# Fitting a minibinder to a subtilisin inhibitor domain protein

The surface we are looking at has two parts: a helix that displays tryptophan and other greasy side chains, and a set of strands where hydrophobic patches lie among charged residues. It belongs to a subtilisin inhibitor domain-containing protein from Actinomadura, and a helical minibinder of 93 residues covered both parts. Everything said here about binding comes from predicted structures, and neither those structures nor the outcomes were measured in a laboratory.

Here is the target: MHMSRARLGWAAVLAGMAVLAQAAPAQAAPGRAGGPSGAYLLMVAPEHGPVTAVNLWCRPDGGTHPAPSRACDQLESVDGEVGRIGVQQGACTLEYAPVRVSADGRWRGRARHFAQTYPNRCAAMRRTGGVLFR

And here is the starting binder: MTAREMIEDMLDVAAEEGFEKTAKELRKRVKKISDKQAEQFVAQNALAFMVFGVKANSDDDDEDLRQRLRELLQLEQKQLLQFLEKAEADNNQ

Predicted complex (target, then binder):
């Protein structure tokens, strides 16, 4: 087996990024001890069209998500497990335009991963609580 | 591993995963930005690079994993293109 130099470099990078949760001072956001409780890359990948993504930071809430406090409130109620967020009630069209959504990140030091394909964007939003993948 | 090396490795993987034309063009343009600009890009996209590092170095040869990686690479290349346009405009002022 040949371990590429890229794999060795990434092992060091990933180890360093894990240390970010331990309040390394040079990259710390201003504020509270311990850094954020959660950090997620949230992706929306339609079958036809561009992939989009936002960053979400939780406690303190922030990132590029359009409504970080509401998203983080939903995640708090389920200990960061996206699949446990309650379904938002309401009807969707029956248009078939599949979209995959995913969340990759950490919540209180634990890895979190969620990915699901839905029959359309409306279903993807409502079945994940109506906020996270807006 | 430097920020520039992280970007270049992402583009090398993108070329392997079917984005050869776009990745090659972006790689040429990355050579023209400063190390500080490369650091700014990685910092702005740190979560995406973390996810890339995990997925690209997985020993799992699952087609679902490869499709997830392609989605991430498409996103990262789009973000890099937008960053490069801004950085190149700044360098020309």
């Amino acid at each position: 087996m040949h371990m590429s130099r890229a794999r060795l470099g990434w092992a060091a990078v990933l180890a360093g990024m894990a240390v970010l949760a331990q309040a390394a001072p040079a990259q710390a956001a201003p504020g509270r001890a311990g850094g954020p409780s959660g950090a997620y890359l949230l992706m929306v990948a339609p079958e036809h069209g561009p992939v989009t993504a936002v960053n979400l930071w939780c406690r303190p809430d922030g990132g590029t998500h359009p409504a970080p406090s509401r998203a983080c409130d939903q995640l708090e109620s389920v200990d960061g497990e996206v699949g446990r967020i309650g379904v938002q009630q309401g009807a969707c069209t029956l248009e078939y335009a599949p979209v995959r959504v995913s969340a990759d990140g950490r919540w209180r030091g634990r890895a979190r991963h969620f990915a699901q394909t839905y029959p359309n964007r409306c279903a993807a939003m409502r079945r994940t609580g109506g906020v996270l993948f807006r | 591993m430097t920020a520039r090396e992280m970007i270049e490795d992402m583009l090398d993987v993108a070329a392997e995963e079917g984005f050869e034309k776009t990745a090659k063009e972006l790689r040429k343009r990355v050579k023209k930005i400063s190390d500080k600009q490369a650091e700014q890009f990685v910092a702005q996209n740190a979560l995406a690079f973390m996810v890339f590092g995990v997925k690209a170095n997985s020993d799992d040869d699952d087609e679902d994993l490869r499709q997830r990686l392609r989605e991430l690479l498409q996103l990262e290349q789009k973000q890099l293109l937008q960053f490069l346009e801004k950085a190149e405009a700044d360098n020309n002022q």

The binder's first and third helices met the target helix around W10. Its third helix also reached target L41 and W57 on the strands, while its fourth lay against target M43 and R100. Each trial made a mutation in the current lead, the best design up to that point, and was judged against it.

## Trial 1: L47→M

We begin in the binder's third helix, where L47→M scored below the starting design. Leucine had rested against target A39, N55 and W57, whereas the methionine variant could not be placed reliably. A branched side chain may suit this patch better than a flexible one.

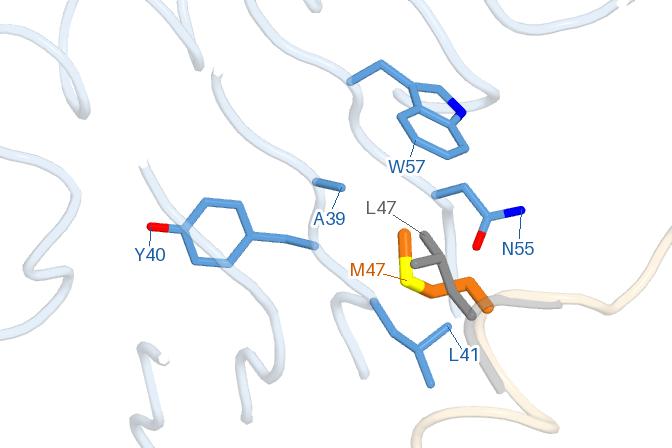
Binder L47→M, with the old side chain gray, the new one orange, and target residues including A39, N55 and W57 blue. Throughout, dashed lines are the polar contacts of just the one model drawn; the text counts only contacts that most of the models share.

## Trial 2: E71→K

In the fourth helix, E71→K was expected to hurt binding badly. Glutamate had touched target A45 and V51 and formed a salt bridge with target R100. Lysine left the complex uncertain, plausibly because it turned that attraction into repulsion.

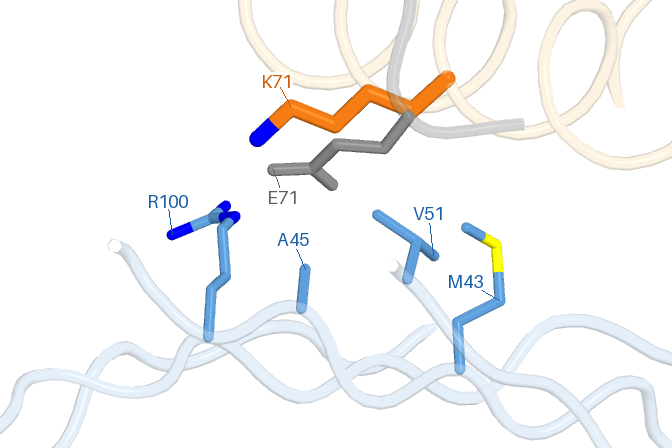
Binder E71→K beside target A45, V51 and R100.

## Trial 3: A46→Q

The third-helix mutation A46→Q scored above the starting design, and this variant became the current lead. Alanine had only grazed target M17, and glutamine did the same, so the contacts do not explain the gain.

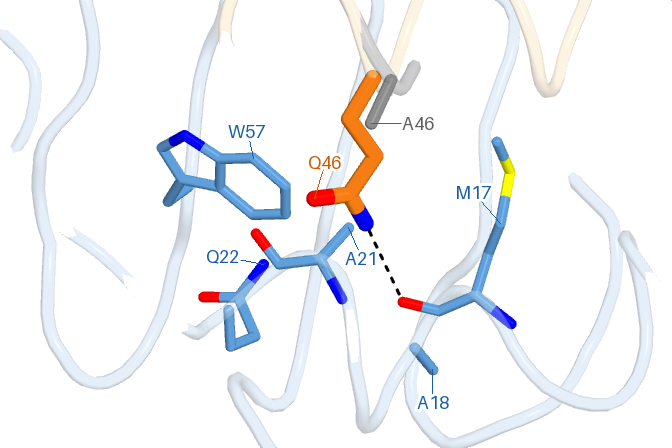
Binder A46→Q near target M17, A21 and W57.

## Trial 4: M50→L

One helical turn along, M50→L scored far below the current lead. Methionine had leaned on M17 of the target helix, and with leucine no dependable arrangement emerged. Both are hydrophobic, so methionine's reach and flexibility may have been what mattered.

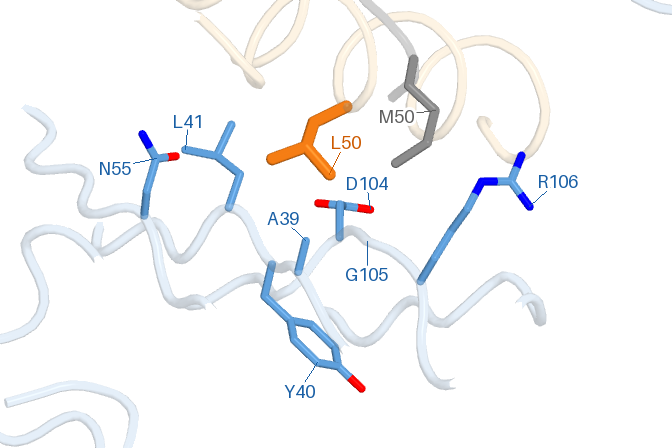
Binder M50→L with target residues including L41, N55 and D104.

## Trial 5: F52→L

A large loss in predicted binding also followed F52→L in the third helix. Phenylalanine had lain against target W10, but the leucine variant had no clear placement. Presumably the smaller side chain could not replace an aromatic ring against the broad tryptophan.

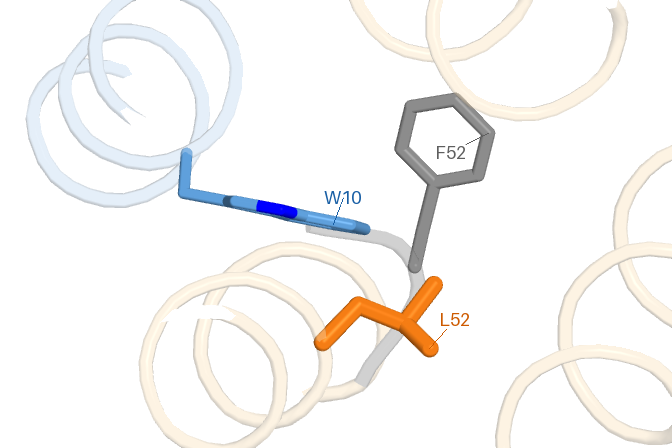
Binder F52→L next to target W10.

## Trial 6: Q44→L

Earlier in that helix, Q44→L was expected to hurt severely. Glutamine had merely brushed target N55, yet with leucine the binding geometry became doubtful. Polarity may be useful here, although so faint a contact hardly accounts for the drop.

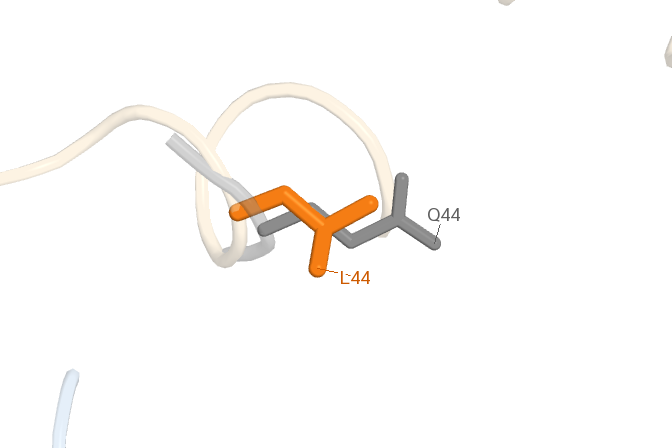
Binder Q44→L superimposed on the earlier design's pose, with no target residue near enough to draw.

## Trial 7: M6→W

Turning to the first helix, M6→W scored far below the current lead. Methionine had nestled against target W10 and V13. Tryptophan gave no trustworthy complex, perhaps because its rigid double ring crowded a spot that a pliable chain could fill.

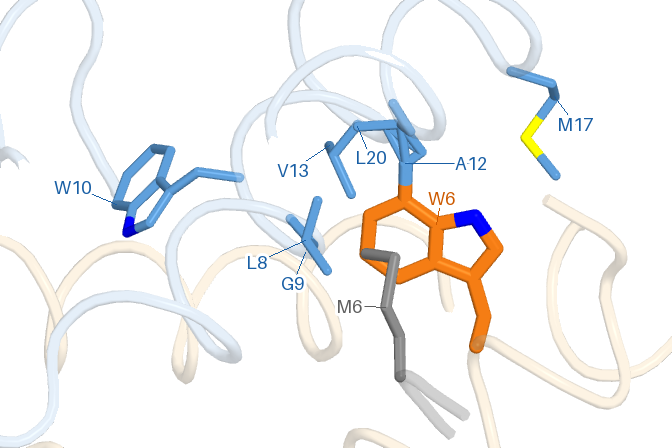
Binder M6→W by target G9, W10 and V13.

## Trial 8: Q46→S

Back in the third helix, Q46→S was expected to hurt a great deal. Glutamine's contact with target M17 had been marginal, and the serine variant could not be positioned with confidence. Serine's weaker preference for helices might have contributed, but the contacts leave the cause open.

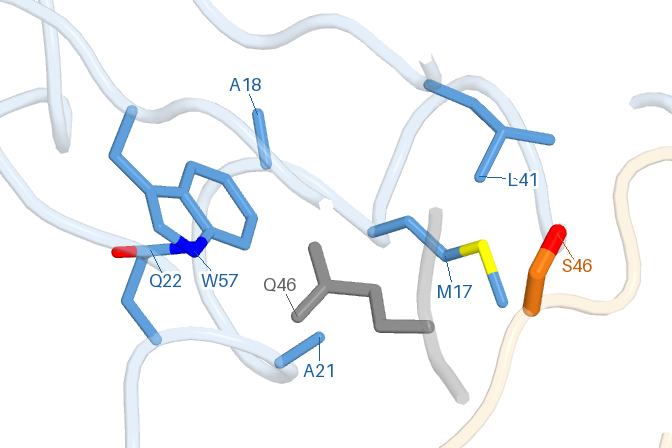
Binder Q46→S laid onto the earlier design's pose, near target M17, A21 and W57.

## Trial 9: L47→A

Trimming the neighboring side chain with L47→A put the design far below the current lead. There, leucine had covered target A39, Y40, N55 and W57. Alanine yielded no reliable complex, and its lone methyl group was probably too small to span that patch.

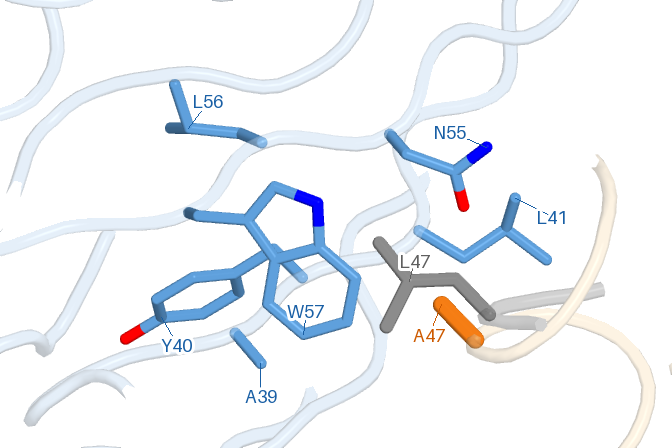
Binder L47→A with target A39, Y40, N55 and W57.

## Trial 10: E16→W

The first-helix mutation E16→W scored much lower than the current lead. Glutamate had no consistent partner on the target, yet tryptophan left the binder's placement unresolved. No lost contact explains this, though exchanging a charge for a bulky ring might have disturbed the binder itself.

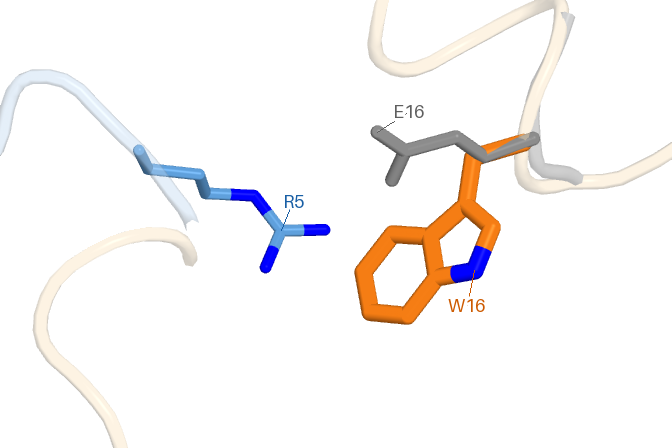
Binder E16→W overlaid on the earlier design's pose, near target R5.

## Trial 11: L75→F

In the fourth helix, L75→F was expected to help, and it joined A46→Q in the current lead. Just before this mutation, leucine touched only target A53, while phenylalanine reached target T52 as well. The flat ring seems to have covered this stretch of strand more fully.

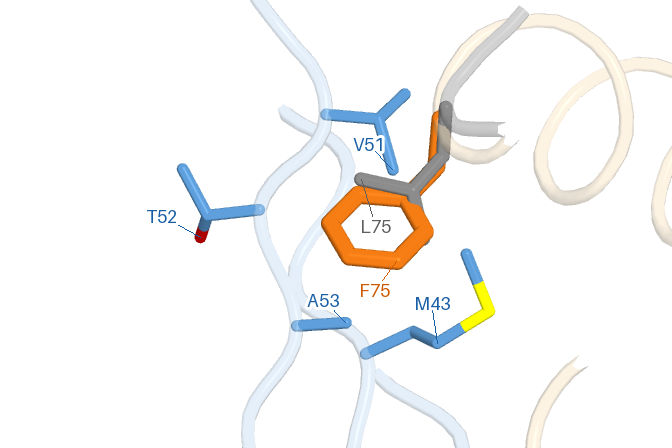
Binder L75→F alongside target M43, T52 and A53.

## Trial 12: Q46→L

Against this new lead, the third-helix mutation Q46→L scored lower. Glutamine had by now been skimming target L20, A21 and A24, and leucine made no lasting contact. Since glutamine also outscored alanine and serine, the position may prefer a side chain that is both long and polar.

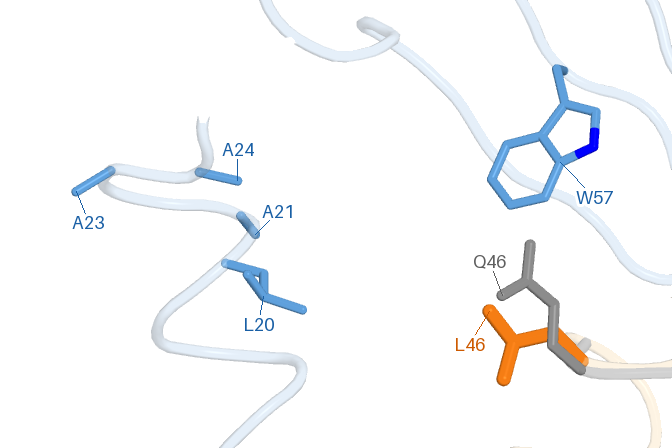
Binder Q46→L near target L20, A21 and A24.

## Trial 13: L47→M

Tried with A46→Q and L75→F in place, L47→M was again expected to hurt. Leucine had contacted target N55 and W57. Methionine kept target N55 and picked up target A39 and Y40, but lost the tryptophan. Together with the alanine result, this suggests that leucine's fit against target W57 was valuable.

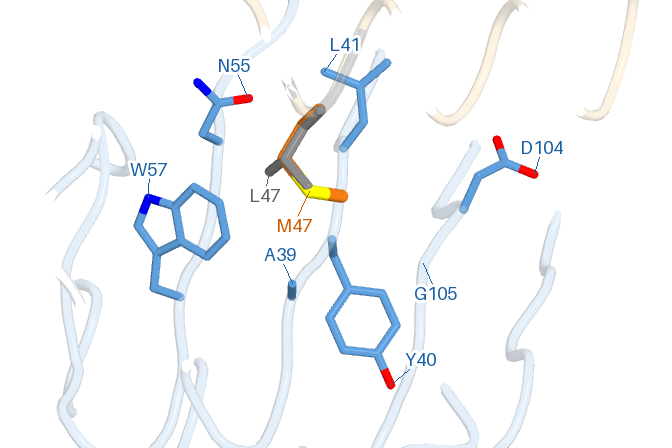
Binder L47→M among target A39, Y40, N55 and W57.

## Trial 14: R66→A

The fourth-helix mutation R66→A scored about level with the current lead and was not kept. Arginine had made only glancing contact with target M1, and alanine had no steady partner. Apparently this charge contributed little to the interface.

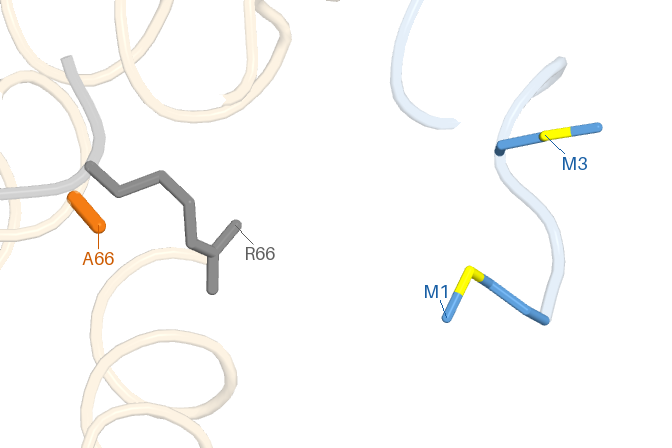
Binder R66→A near target M1 and M3.

## Trial 15: V51→F

With V51→F in the third helix, the design fell far below the current lead. Valine had fitted against L41 and D104 on the target's strands, and phenylalanine produced no convincing complex. There was probably too little room for a ring.

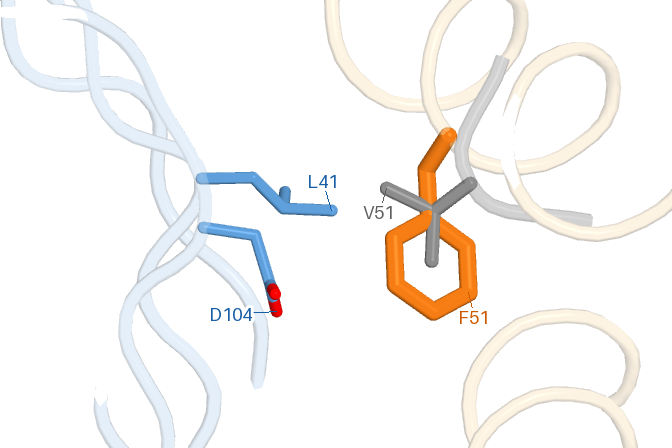
Binder V51→F beside target L41 and D104.

## Trial 16: E71→D

Shortening a fourth-helix side chain with E71→D was expected to help greatly, and the mutation was carried forward. Like glutamate, aspartate touched target A45 and V51 and formed the salt bridge with target R100.

The new contacts appeared nearby. Binder Q67 now lay against target R100, while binder R68 met target A115 and hydrogen-bonded to the backbone of target V101. The shorter acid may have drawn the helix closer while preserving the charge that lysine had reversed.

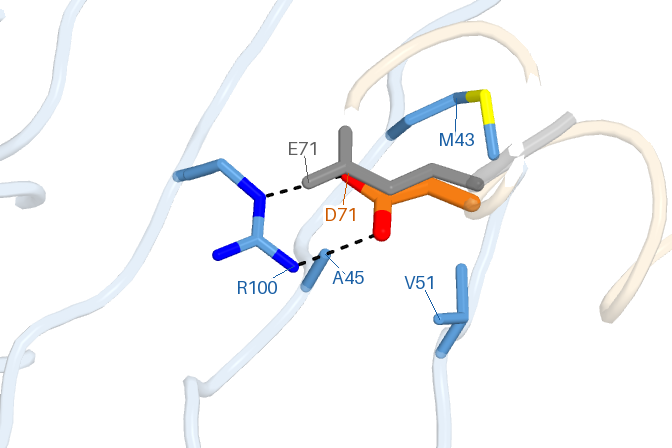
Binder E71→D with target M43, A45, V51 and R100.

## Trial 17: D64→E

Lengthening an acid in the same helix, D64→E, left predicted binding essentially unchanged, so the current lead stayed. A faint contact with target T117 gave way to a faint one with target A115. Binder F75 also reached target M43, without evident benefit.

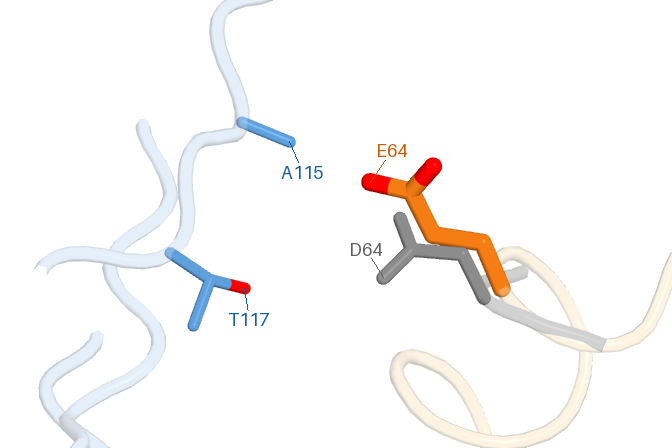
Binder D64→E near target A115 and T117.

## Trial 18: L72→Q

Also in the fourth helix, L72→Q scored far below the current lead. Leucine had sat against target M43, and the glutamine variant found no well-defined position. A polar amide was probably a poor substitute against that hydrophobic side chain.

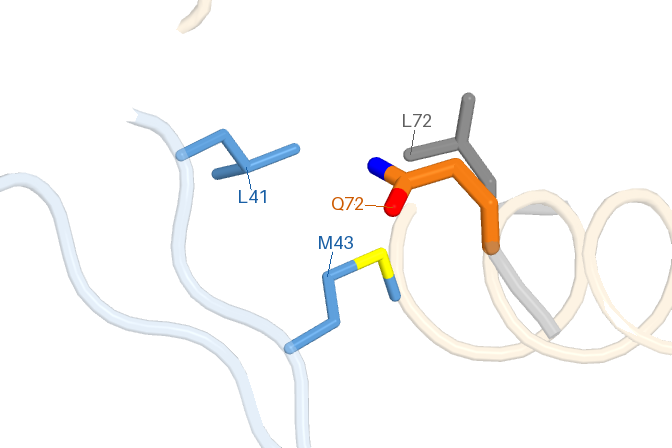
Binder L72→Q superimposed on the earlier design's pose, beside target L41 and M43.

## The final design: A46→Q/E71→D/L75→F

The best design overall carried A46→Q/E71→D/L75→F. It scored far above the start, and its interface was predicted with confidence.

Here is its sequence: MTAREMIEDMLDVAAEEGFEKTAKELRKRVKKISDKQAEQFVAQNQLAFMVFGVKANSDDDDEDLRQRLRDLLQFEQKQLLQFLEKAEADNNQ

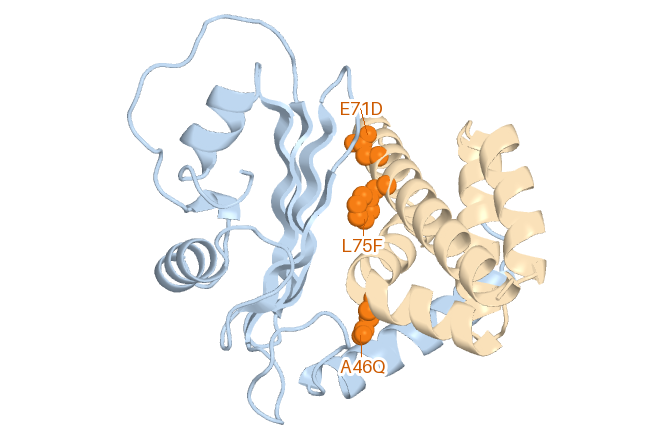
The whole final complex, with the target pale blue, the binder pale orange, and the side chains of A46→Q/E71→D/L75→F as orange spheres.

## What this target wants from a binder

Along the target helix, the predictions favored hydrophobic side chains of particular shapes: binder M6 and aromatic F52 against target W10, and flexible binder M50 against target M17. Binder M1, D9 and F49 also met target W10, and binder D59 paired with target R7, but those positions were never varied.

On the strands, they favored leucine at binder position 47 against target W57, compact valine at 51 against target L41, leucine at 72 against target M43, and phenylalanine at 75 over target T52 and A53. The largest gain came from a short acid at binder position 71, facing target R100. Glutamine was preferred at binder positions 44 and 46, for less certain reasons, although Q46 did settle against target M17 in the final complex.

The predictions argued against a positive charge at binder position 71, bulky rings at 6, 16 or 51, a polar amide at 72, and alanine or methionine at 47. Even leucine at binder position 50 or 52 was expected to hurt badly, so the modelled interface appeared to need the shape of each hydrophobic side chain as well as its greasiness.